Nanobody design against a Saccharopolyspora DUF2188 domain-containing protein

Target sequence: MSVLHVVPAERIGDGWKVVGADAAERRVPCQADAVEDACLELRYEGGEVVIHDLRGRVRDKRTVRPG

Starting nanobody, numbered sequentially and serving as the first reference: QVQLQESGGGLVQAGGSLRLSCAASGGTFSRFAMAWFRQAPGKAREFAAGISSSGSSTDYEDSVKGRFTISRDNAKNTMYLQMNSLKPEDTAVYYCAARLFDLFSALRDENAYYYWGKGTQVTVSS

Structure prediction before any mutation:
Amino acid sequence: MSVLHVVPAERIGDGWKVVGADAAERRVPCQADAVEDACLELRYEGGEVVIHDLRGRVRDKRTVRPG
Amino acid sequence: QVQLQESGGGLVQAGGSLRLSCAASGGTFSRFAMAWFRQAPGKAREFAAGISSSGSSTDYEDSVKGRFTISRDNAKNTMYLQMNSLKPEDTAVYYCAARLFDLFSALRDENAYYYWGKGTQVTVSS
Repeated sequence: MSVLHVVPAERIGDGWKVVGADAAERRVPCQADAVEDACLELRYEGGEVVIHDLRGRVRDKRTVRPG
Repeated sequence: QVQLQESGGGLVQAGGSLRLSCAASGGTFSRFAMAWFRQAPGKAREFAAGISSSGSSTDYEDSVKGRFTISRDNAKNTMYLQMNSLKPEDTAVYYCAARLFDLFSALRDENAYYYWGKGTQVTVSS
């Protein structure tokens, strides 16, 4: 099962990141768009999107079914 | 898929020592901060020790400080907990946990950890 993490960027004002377990990452300006982008990345293989708050805590998870 | 496997638990006399290991597979180990949490019978799970992804920073619960040492070997994808001067109150299931290192949470913040092992039992008899 593939897992993508939506986390805040390291610097204030730099937005959000979509991060895989293999350290692949990309920057997205806002959290909602990062979540959508992560869900789209998993649209064929399926998986889970783990959404972190500004303190890094896991706040939500979205299951993406294989398409 | 990241998987965590604890080992090294067992029965030991008070004053004794044990070394726990947590082997990680999947993902890139050097990108994760790691921690040990423990849960004694009838009690809530609590933080024991944590370590940053590089190993340069550590944190310990007050009751184990000076007795437990957390470490990691990123070449072997393994984290360790050296437990010395064990007491009966150290009896618990010990869990290995991992989170991305670039989160802005304290190492002891249990809610920042997404990946968890199944736990290993440590029993300290008097």

All structures and binding effects here are computed, not measured, and may be mistaken.

What happens when the binder's CDR3 receives A112L and Y114L?

Result: Predicted affinity decreases sharply, and the mutant has no reliable pose. In the reference, A112 only grazes the target, while Y114 lies against target V3, H5, V50 and K61 and hydrogen bonds to E48. Leucine lacks both ring and hydroxyl, a plausible cause, though crowding at 112 could contribute.

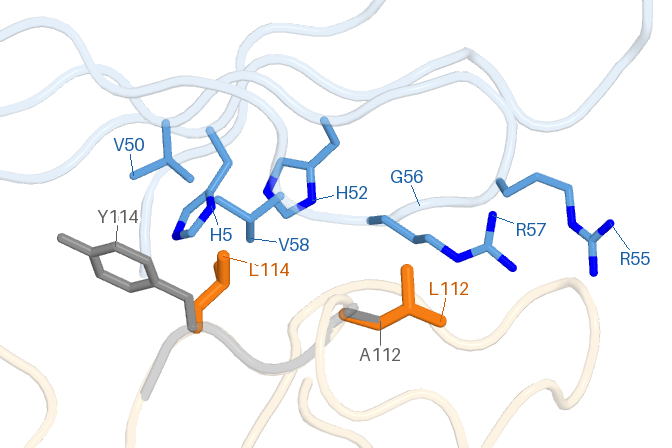
Y114L and A112L overlaid on the reference pose near target H5, V50 and R57, with old side chains gray, new ones orange and target residues blue. Here and below, any dashes link polar atoms that lie close in one sampled model; the discussion ignores those that don't recur across predictions.

How does the binder respond to D102P and N111W in CDR3?

Result: There is a large decrease in predicted affinity, with no dependable binding mode. Proline cannot keep the salt bridge from D102 to target K17. N111 rests on target R57 and makes a backbone hydrogen bond with V58, an arrangement that bulky tryptophan may disturb.

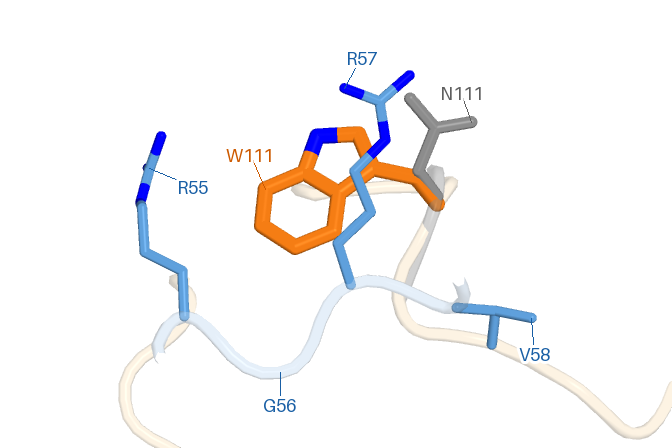
N111W beside target R55, G56, R57 and V58.

What do L100H, S105A and N111H do together?

Result: Predicted affinity decreases greatly, and placement becomes uncertain. Histidine brings polarity where L100 meets target H5 and V19, and a ring where N111 meets target R57. Alanine removes the S105 hydroxyl that bonds to the backbone of target R55. Any of these could matter.

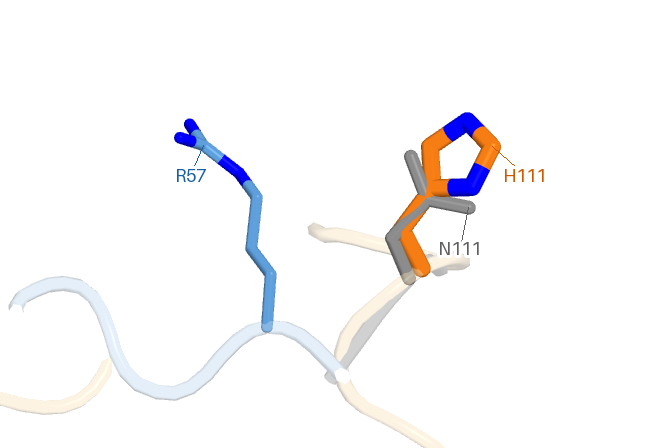
N111H overlaid on the reference pose beside target R57.

What follows from F32Y in CDR1, combined with A112S and Y114L?

Result: The mutant shows a steep decrease in predicted affinity and no trustworthy pose. The replacements add hydroxyls at 32, which touches target A21, and at 112, near target G56. Y114L recurs from the first mutant, which suggests, without proving, that this tyrosine is important.

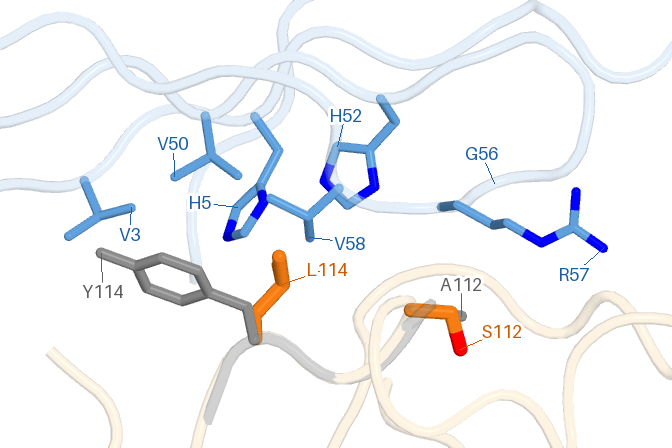
Y114L and A112S overlaid on the reference pose near target V3, H5, V50 and G56.

How do the CDR3 replacements R99S, L103R and N111S fare?

Result: Predicted affinity increases, and this mutant becomes the reference. L103 lay against target V7, H52 and G56, whereas R103 hydrogen bonds to the backbone of target A9 and E10. Binder F101 now settles on target P8, R55 and G56. S111 keeps asparagine's contacts, and S99 brushes target H52 where arginine had no lasting partner.

Binder D102 loses both its salt bridge to target K17 and its unfavorable closeness to E25, and binder F104 leaves target E10. The gain may come from the loop rearranging as a whole.

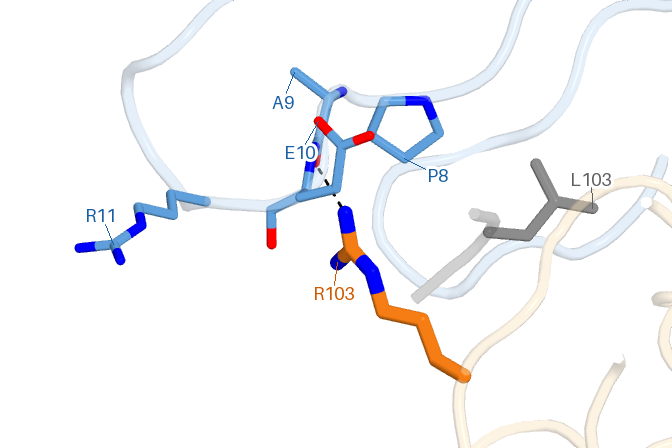
L103R near target P8, A9, E10 and R11, with the old binder overlaid on the new pose.

What is the effect of L100K, S111N and Y115D?

Result: Predicted affinity decreases heavily, leaving no convincing pose. Lysine puts a charge where L100 touches target H5 and V19, and aspartate removes the Y115 ring that rests on and hydrogen bonds to target H5. These seem likelier causes than N111, which the starting design accommodates.

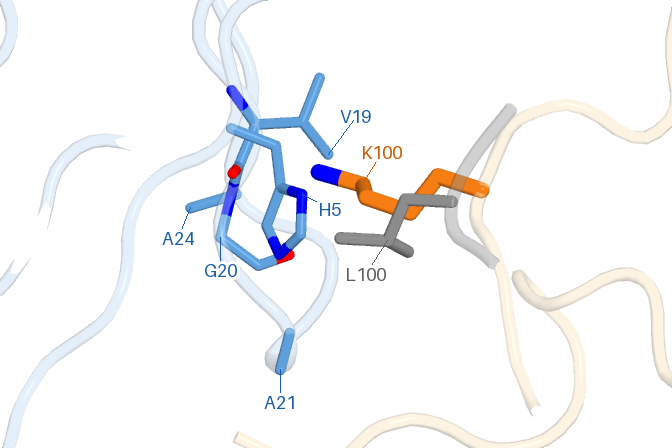
L100K overlaid on the reference pose near target H5, V19 and A21.

What happens with F32Y and A112V?

Result: Predicted affinity is essentially unchanged, so the reference stays. V112 makes fuller contact with target G56 and R57 than alanine did, while Y32 only skims target A21, where phenylalanine sat firmly. Binder Y114 trades target V3 for V58. Small gains and losses may cancel.

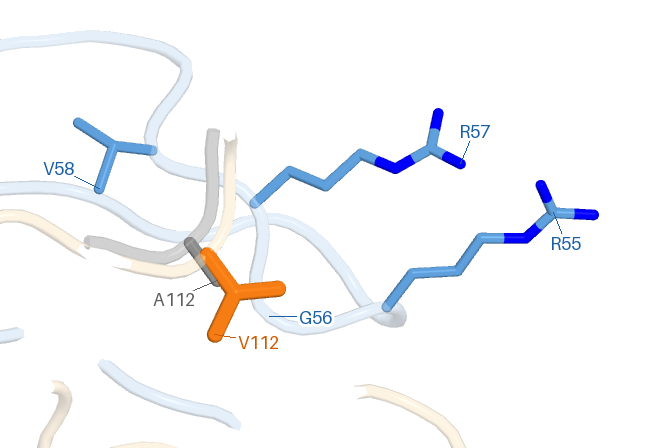
A112V beside target R55, G56, R57 and V58.

How does the binder fare with T28I, R103E and Y114T?

Result: A large decrease in predicted affinity comes with an unresolved pose. Isoleucine removes the hydroxyl of T28, which bonds to the backbone of target D22. Glutamate at 103 may be repelled by target E10, and threonine at 114 is probably too short to span target H5, V50 and E48.

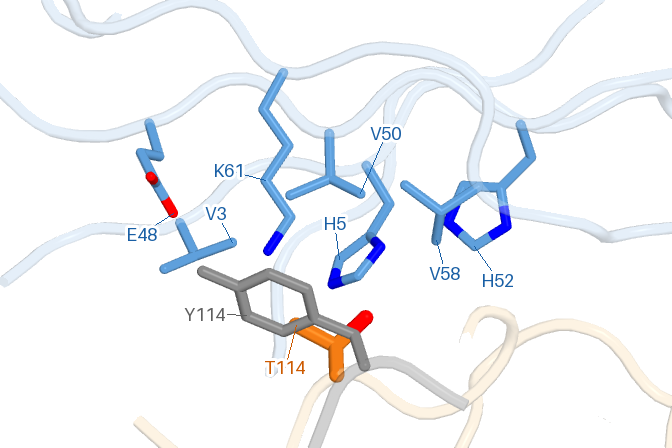
Y114T among target V3, H5, E48, V50 and K61.

What comes of R31Y, L100I and F101V?

Result: Predicted affinity decreases substantially, although the mutant still docks. Y31 touches target V19 and A23 but has only a hydrogen bond to E25, in place of arginine's salt bridge. I100 keeps leucine's partners. V101 meets target V7, H52 and G56, giving up phenylalanine's contact with P8 and R55. The lost charge or the lost ring may be responsible.

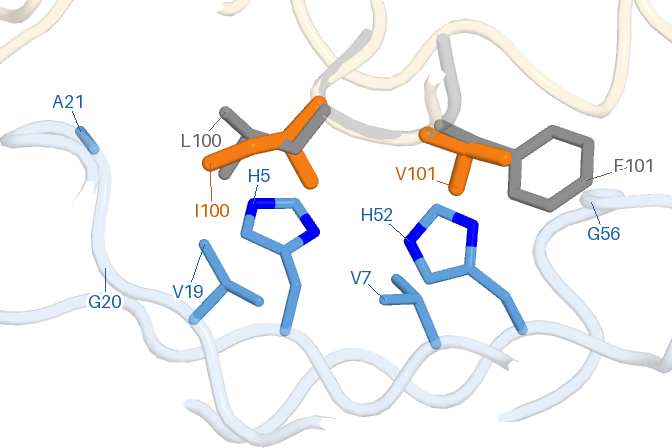
F101V and L100I near target H5, V7, V19, H52 and G56.

What do the neighboring replacements S111H and A112E do?

Result: Predicted affinity decreases markedly, and no pose is well supported. S111 lies against target R57 and pairs with the V58 backbone, with A112 alongside. Glutamate might seem a good partner for R57, but larger, polar side chains may fit poorly where the chains run so close.

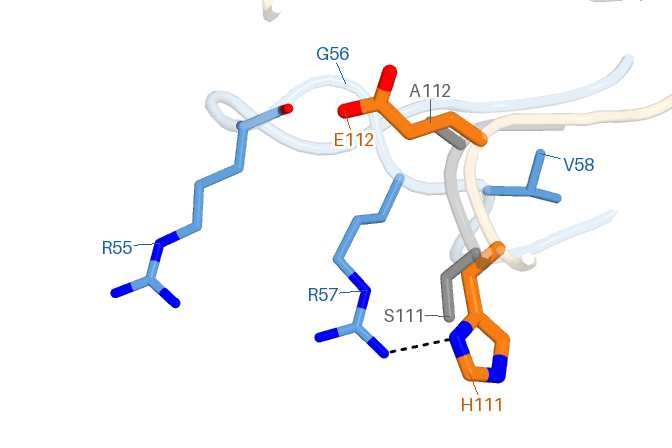
A112E and S111H beside target G56, R57 and V58.

What is the outcome of R31K, F32Y and R103L?

Result: The decrease in predicted affinity is large, and the pose is uncertain. Lysine keeps the positive charge facing target E25, and Y32 was tolerated earlier. Leucine cannot make arginine's hydrogen bonds to target A9 and E10, a possible cause. Since L103 serves in the starting design, its effect may depend on the surrounding sequence.

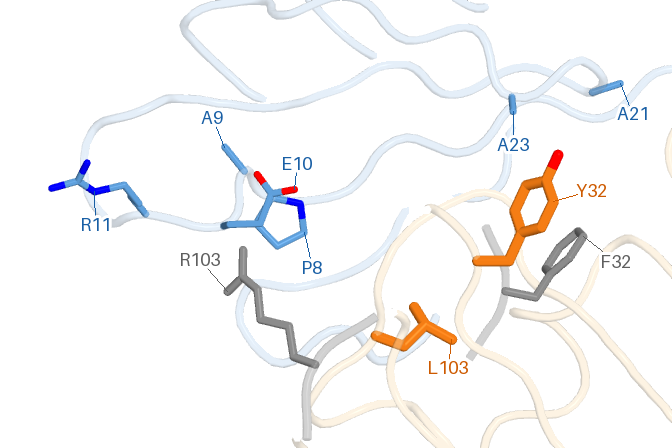
R103L and F32Y near target A9, E10, A21 and A23.

How does the binder respond to T28N, Y114F and Y115M?

Result: Predicted affinity decreases steeply, with no credible placement. F114 keeps a ring but lacks the hydroxyl for target E48, and M115 cannot reproduce tyrosine's hydrogen bond to target H5. Asparagine also changes the shape that T28 presents to target D22 and A23. Their separate effects are unknown.

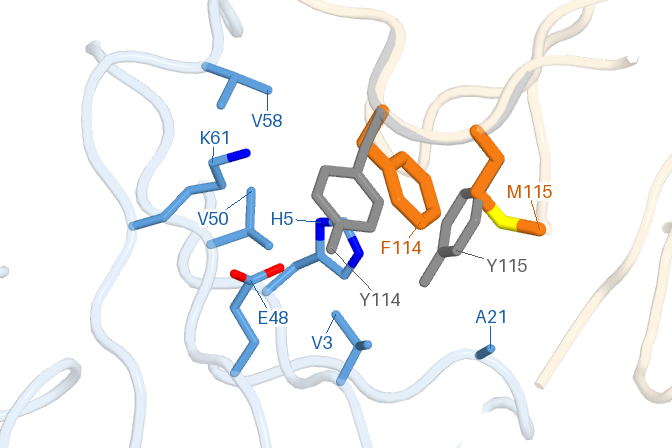
Y114F and Y115M overlaid on the reference pose near target H5, E48 and V50.

What happens when R31K is paired with A112I?

Result: This mutant increases predicted affinity and takes over as the reference. I112 rests on target G56, which alanine only grazed, and binder Y114 shifts from target V3 to V58. K31 still touches target A23 but loses arginine's hydrogen bond there and its salt bridge to E25. Better nonpolar packing may be the reason, but valine brought similar contacts without a net gain, so contacts explain this only partly.

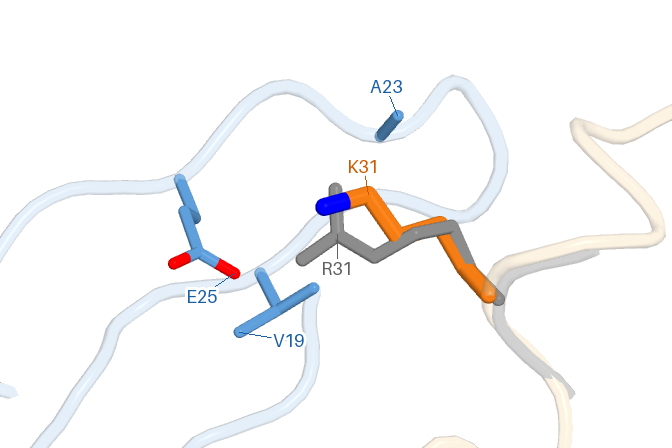
R31K near target V19, A23 and E25.

What do T28V, L100A and S111A do together?

Result: Predicted affinity increases, making this the new reference. V28 keeps the backbone hydrogen bond to target A21 and leans on A23 instead of D22. A100 still touches target H5 and V19, and A111 preserves serine's contacts with target R57 and V58. Binder F32 gains contact with target G20, and K31 forms a salt bridge with target E25 in this model. Smaller side chains may let the surfaces settle closer, though no replacement is tested alone.

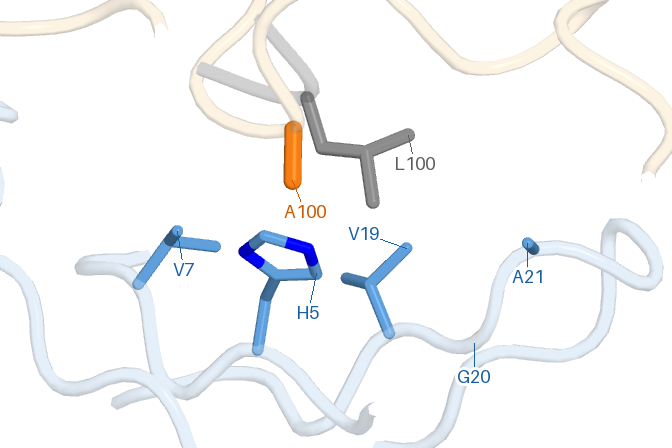
L100A among target H5, V7, V19, G20 and A21.

What is the effect of D109H and I112V?

Result: Predicted affinity decreases strongly. D109 lay against target R57 and formed a salt bridge with it, whereas H109 finds no lasting partner. V112 retains isoleucine's contacts with target G56 and R57, and binder V28 slips off target A23. The broken charge pair is the likeliest cause.

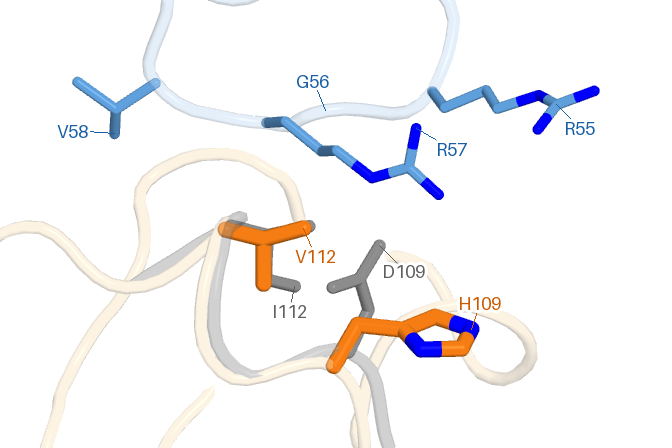
I112V and D109H beside target R55, G56, R57 and V58.

How do K31R, A111L and I112Q fare?

Result: Predicted affinity decreases by a wide margin, and the binder docks differently. L111 lacks alanine's backbone hydrogen bond to target V58, and Q112 bonds to the backbone of target G56 in place of isoleucine's packing. R31 leaves target A23 and E25 and merely brushes E10. Arginine fits earlier references, so the replacements at 111 and 112 are more suspect.

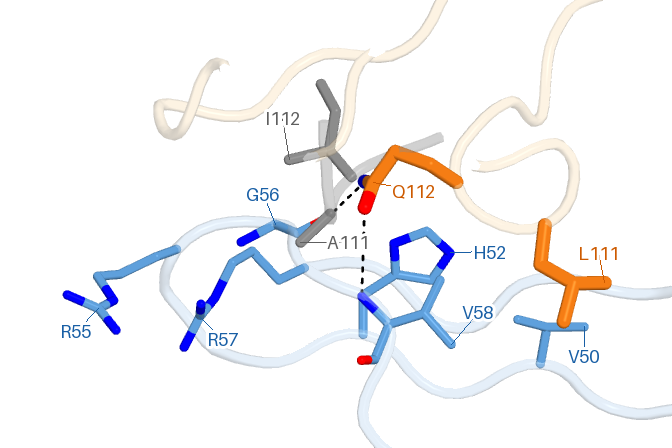
I112Q and A111L near target V50, H52, G56, R57 and V58.

What follows from K31R, A111W and I112P?

Result: Predicted affinity shows a major decrease, and no pose can be trusted. Arginine conserves the charge facing target E25, but tryptophan adds bulk where A111 meets target R57. Proline, replacing the isoleucine on target G56 and R57, constrains the backbone and may distort the neighboring hydrogen bond to target V58.

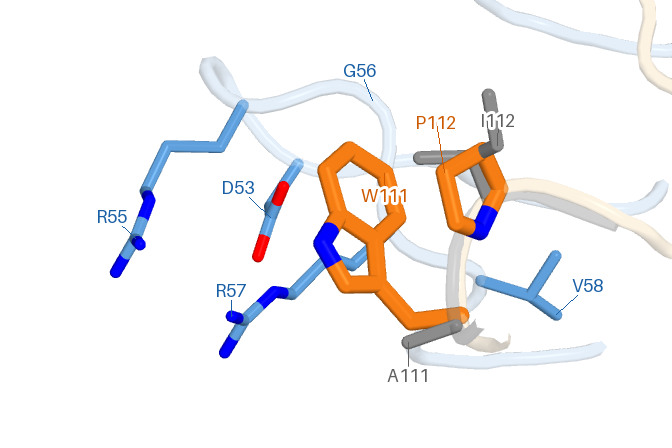
A111W and I112P overlaid on the reference pose near target G56, R57 and V58.

What happens with F101W, A106N and Y115V?

Result: The mutant has no reliable pose, and its predicted affinity decreases greatly. Tryptophan may be too large for the space F101 fills among target V7, P8, R55 and G56. Valine removes the ring and hydroxyl with which Y115 engages target H5. A106 only skims target R55, so its contacts say little about asparagine.

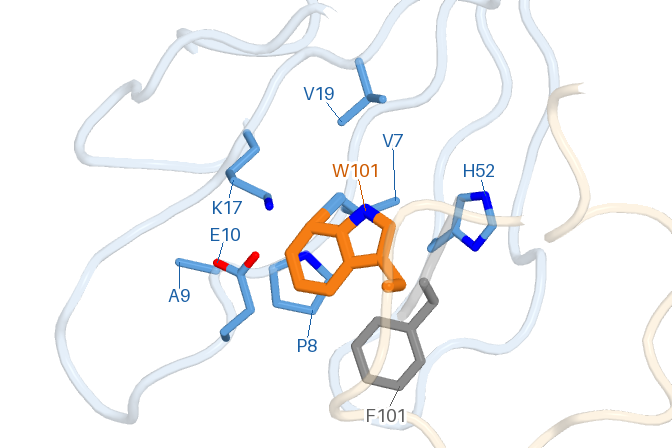
F101W near target V7, P8, V19 and H52.

How does the binder respond to F32H and I112L?

Result: Predicted affinity decreases sharply, with placement left uncertain. F32 covers target H5, V19, G20 and A21, a largely nonpolar patch that histidine may suit less well. Leucine branches farther from the backbone than isoleucine and may fit differently against target G56 and R57. Either could account for the loss.

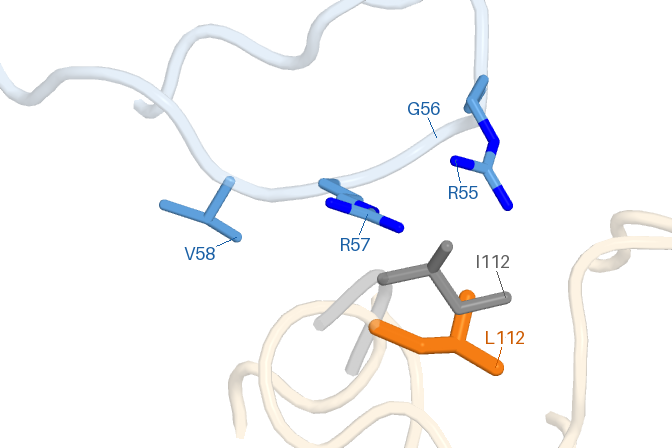
I112L beside target R55, G56, R57 and V58.

The best design overall is the reference carrying T28V, R31K, R99S, L100A, L103R, N111A and A112I. Its predicted affinity is far higher than at the start, and its interface is modelled with confidence.

Final sequence: QVQLQESGGGLVQAGGSLRLSCAASGGVFSKFAMAWFRQAPGKAREFAAGISSSGSSTDYEDSVKGRFTISRDNAKNTMYLQMNSLKPEDTAVYYCAASAFDRFSALRDEAIYYYWGKGTQVTVSS

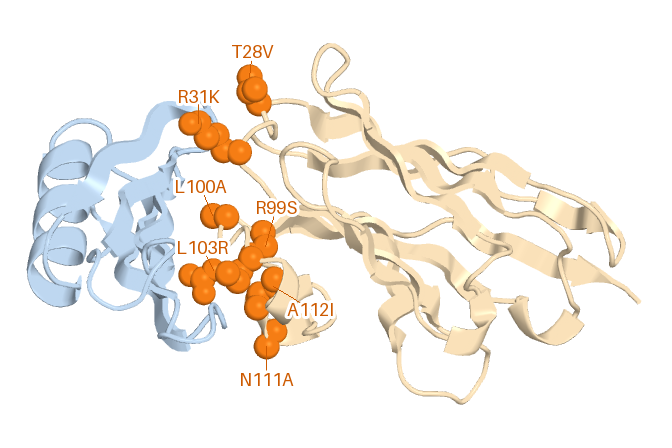
The whole final complex, with the target pale blue, the binder pale orange and side chains that differ from the start as orange spheres.

The predictions favor a binder that covers the target's H5 region with aromatic rings: Y114 against target H5, V50 and V58 with its hydroxyl on E48, Y115 hydrogen bonded to H5, and F32 over H5 and V19 through A21. Binder position 100 needs no more than alanine, and F101 suits target V7, P8, R55 and G56.

Along target G56 through V58, they favor a small residue at 111 that preserves the backbone hydrogen bond, a branched nonpolar one at 112, preferably isoleucine, and D109 paired with target R57. Elsewhere, R103 reaches target A9 and E10, K31 faces target E25, and V28 bonds through its backbone to target A21.

The predictions argue against replacing either tyrosine at 114 or 115, losing the charge at 109, adding bulk at 111, or putting polar side chains at 100 or 112. Because every mutant combines replacements, these preferences are inferences from recurring patterns and modelled contacts.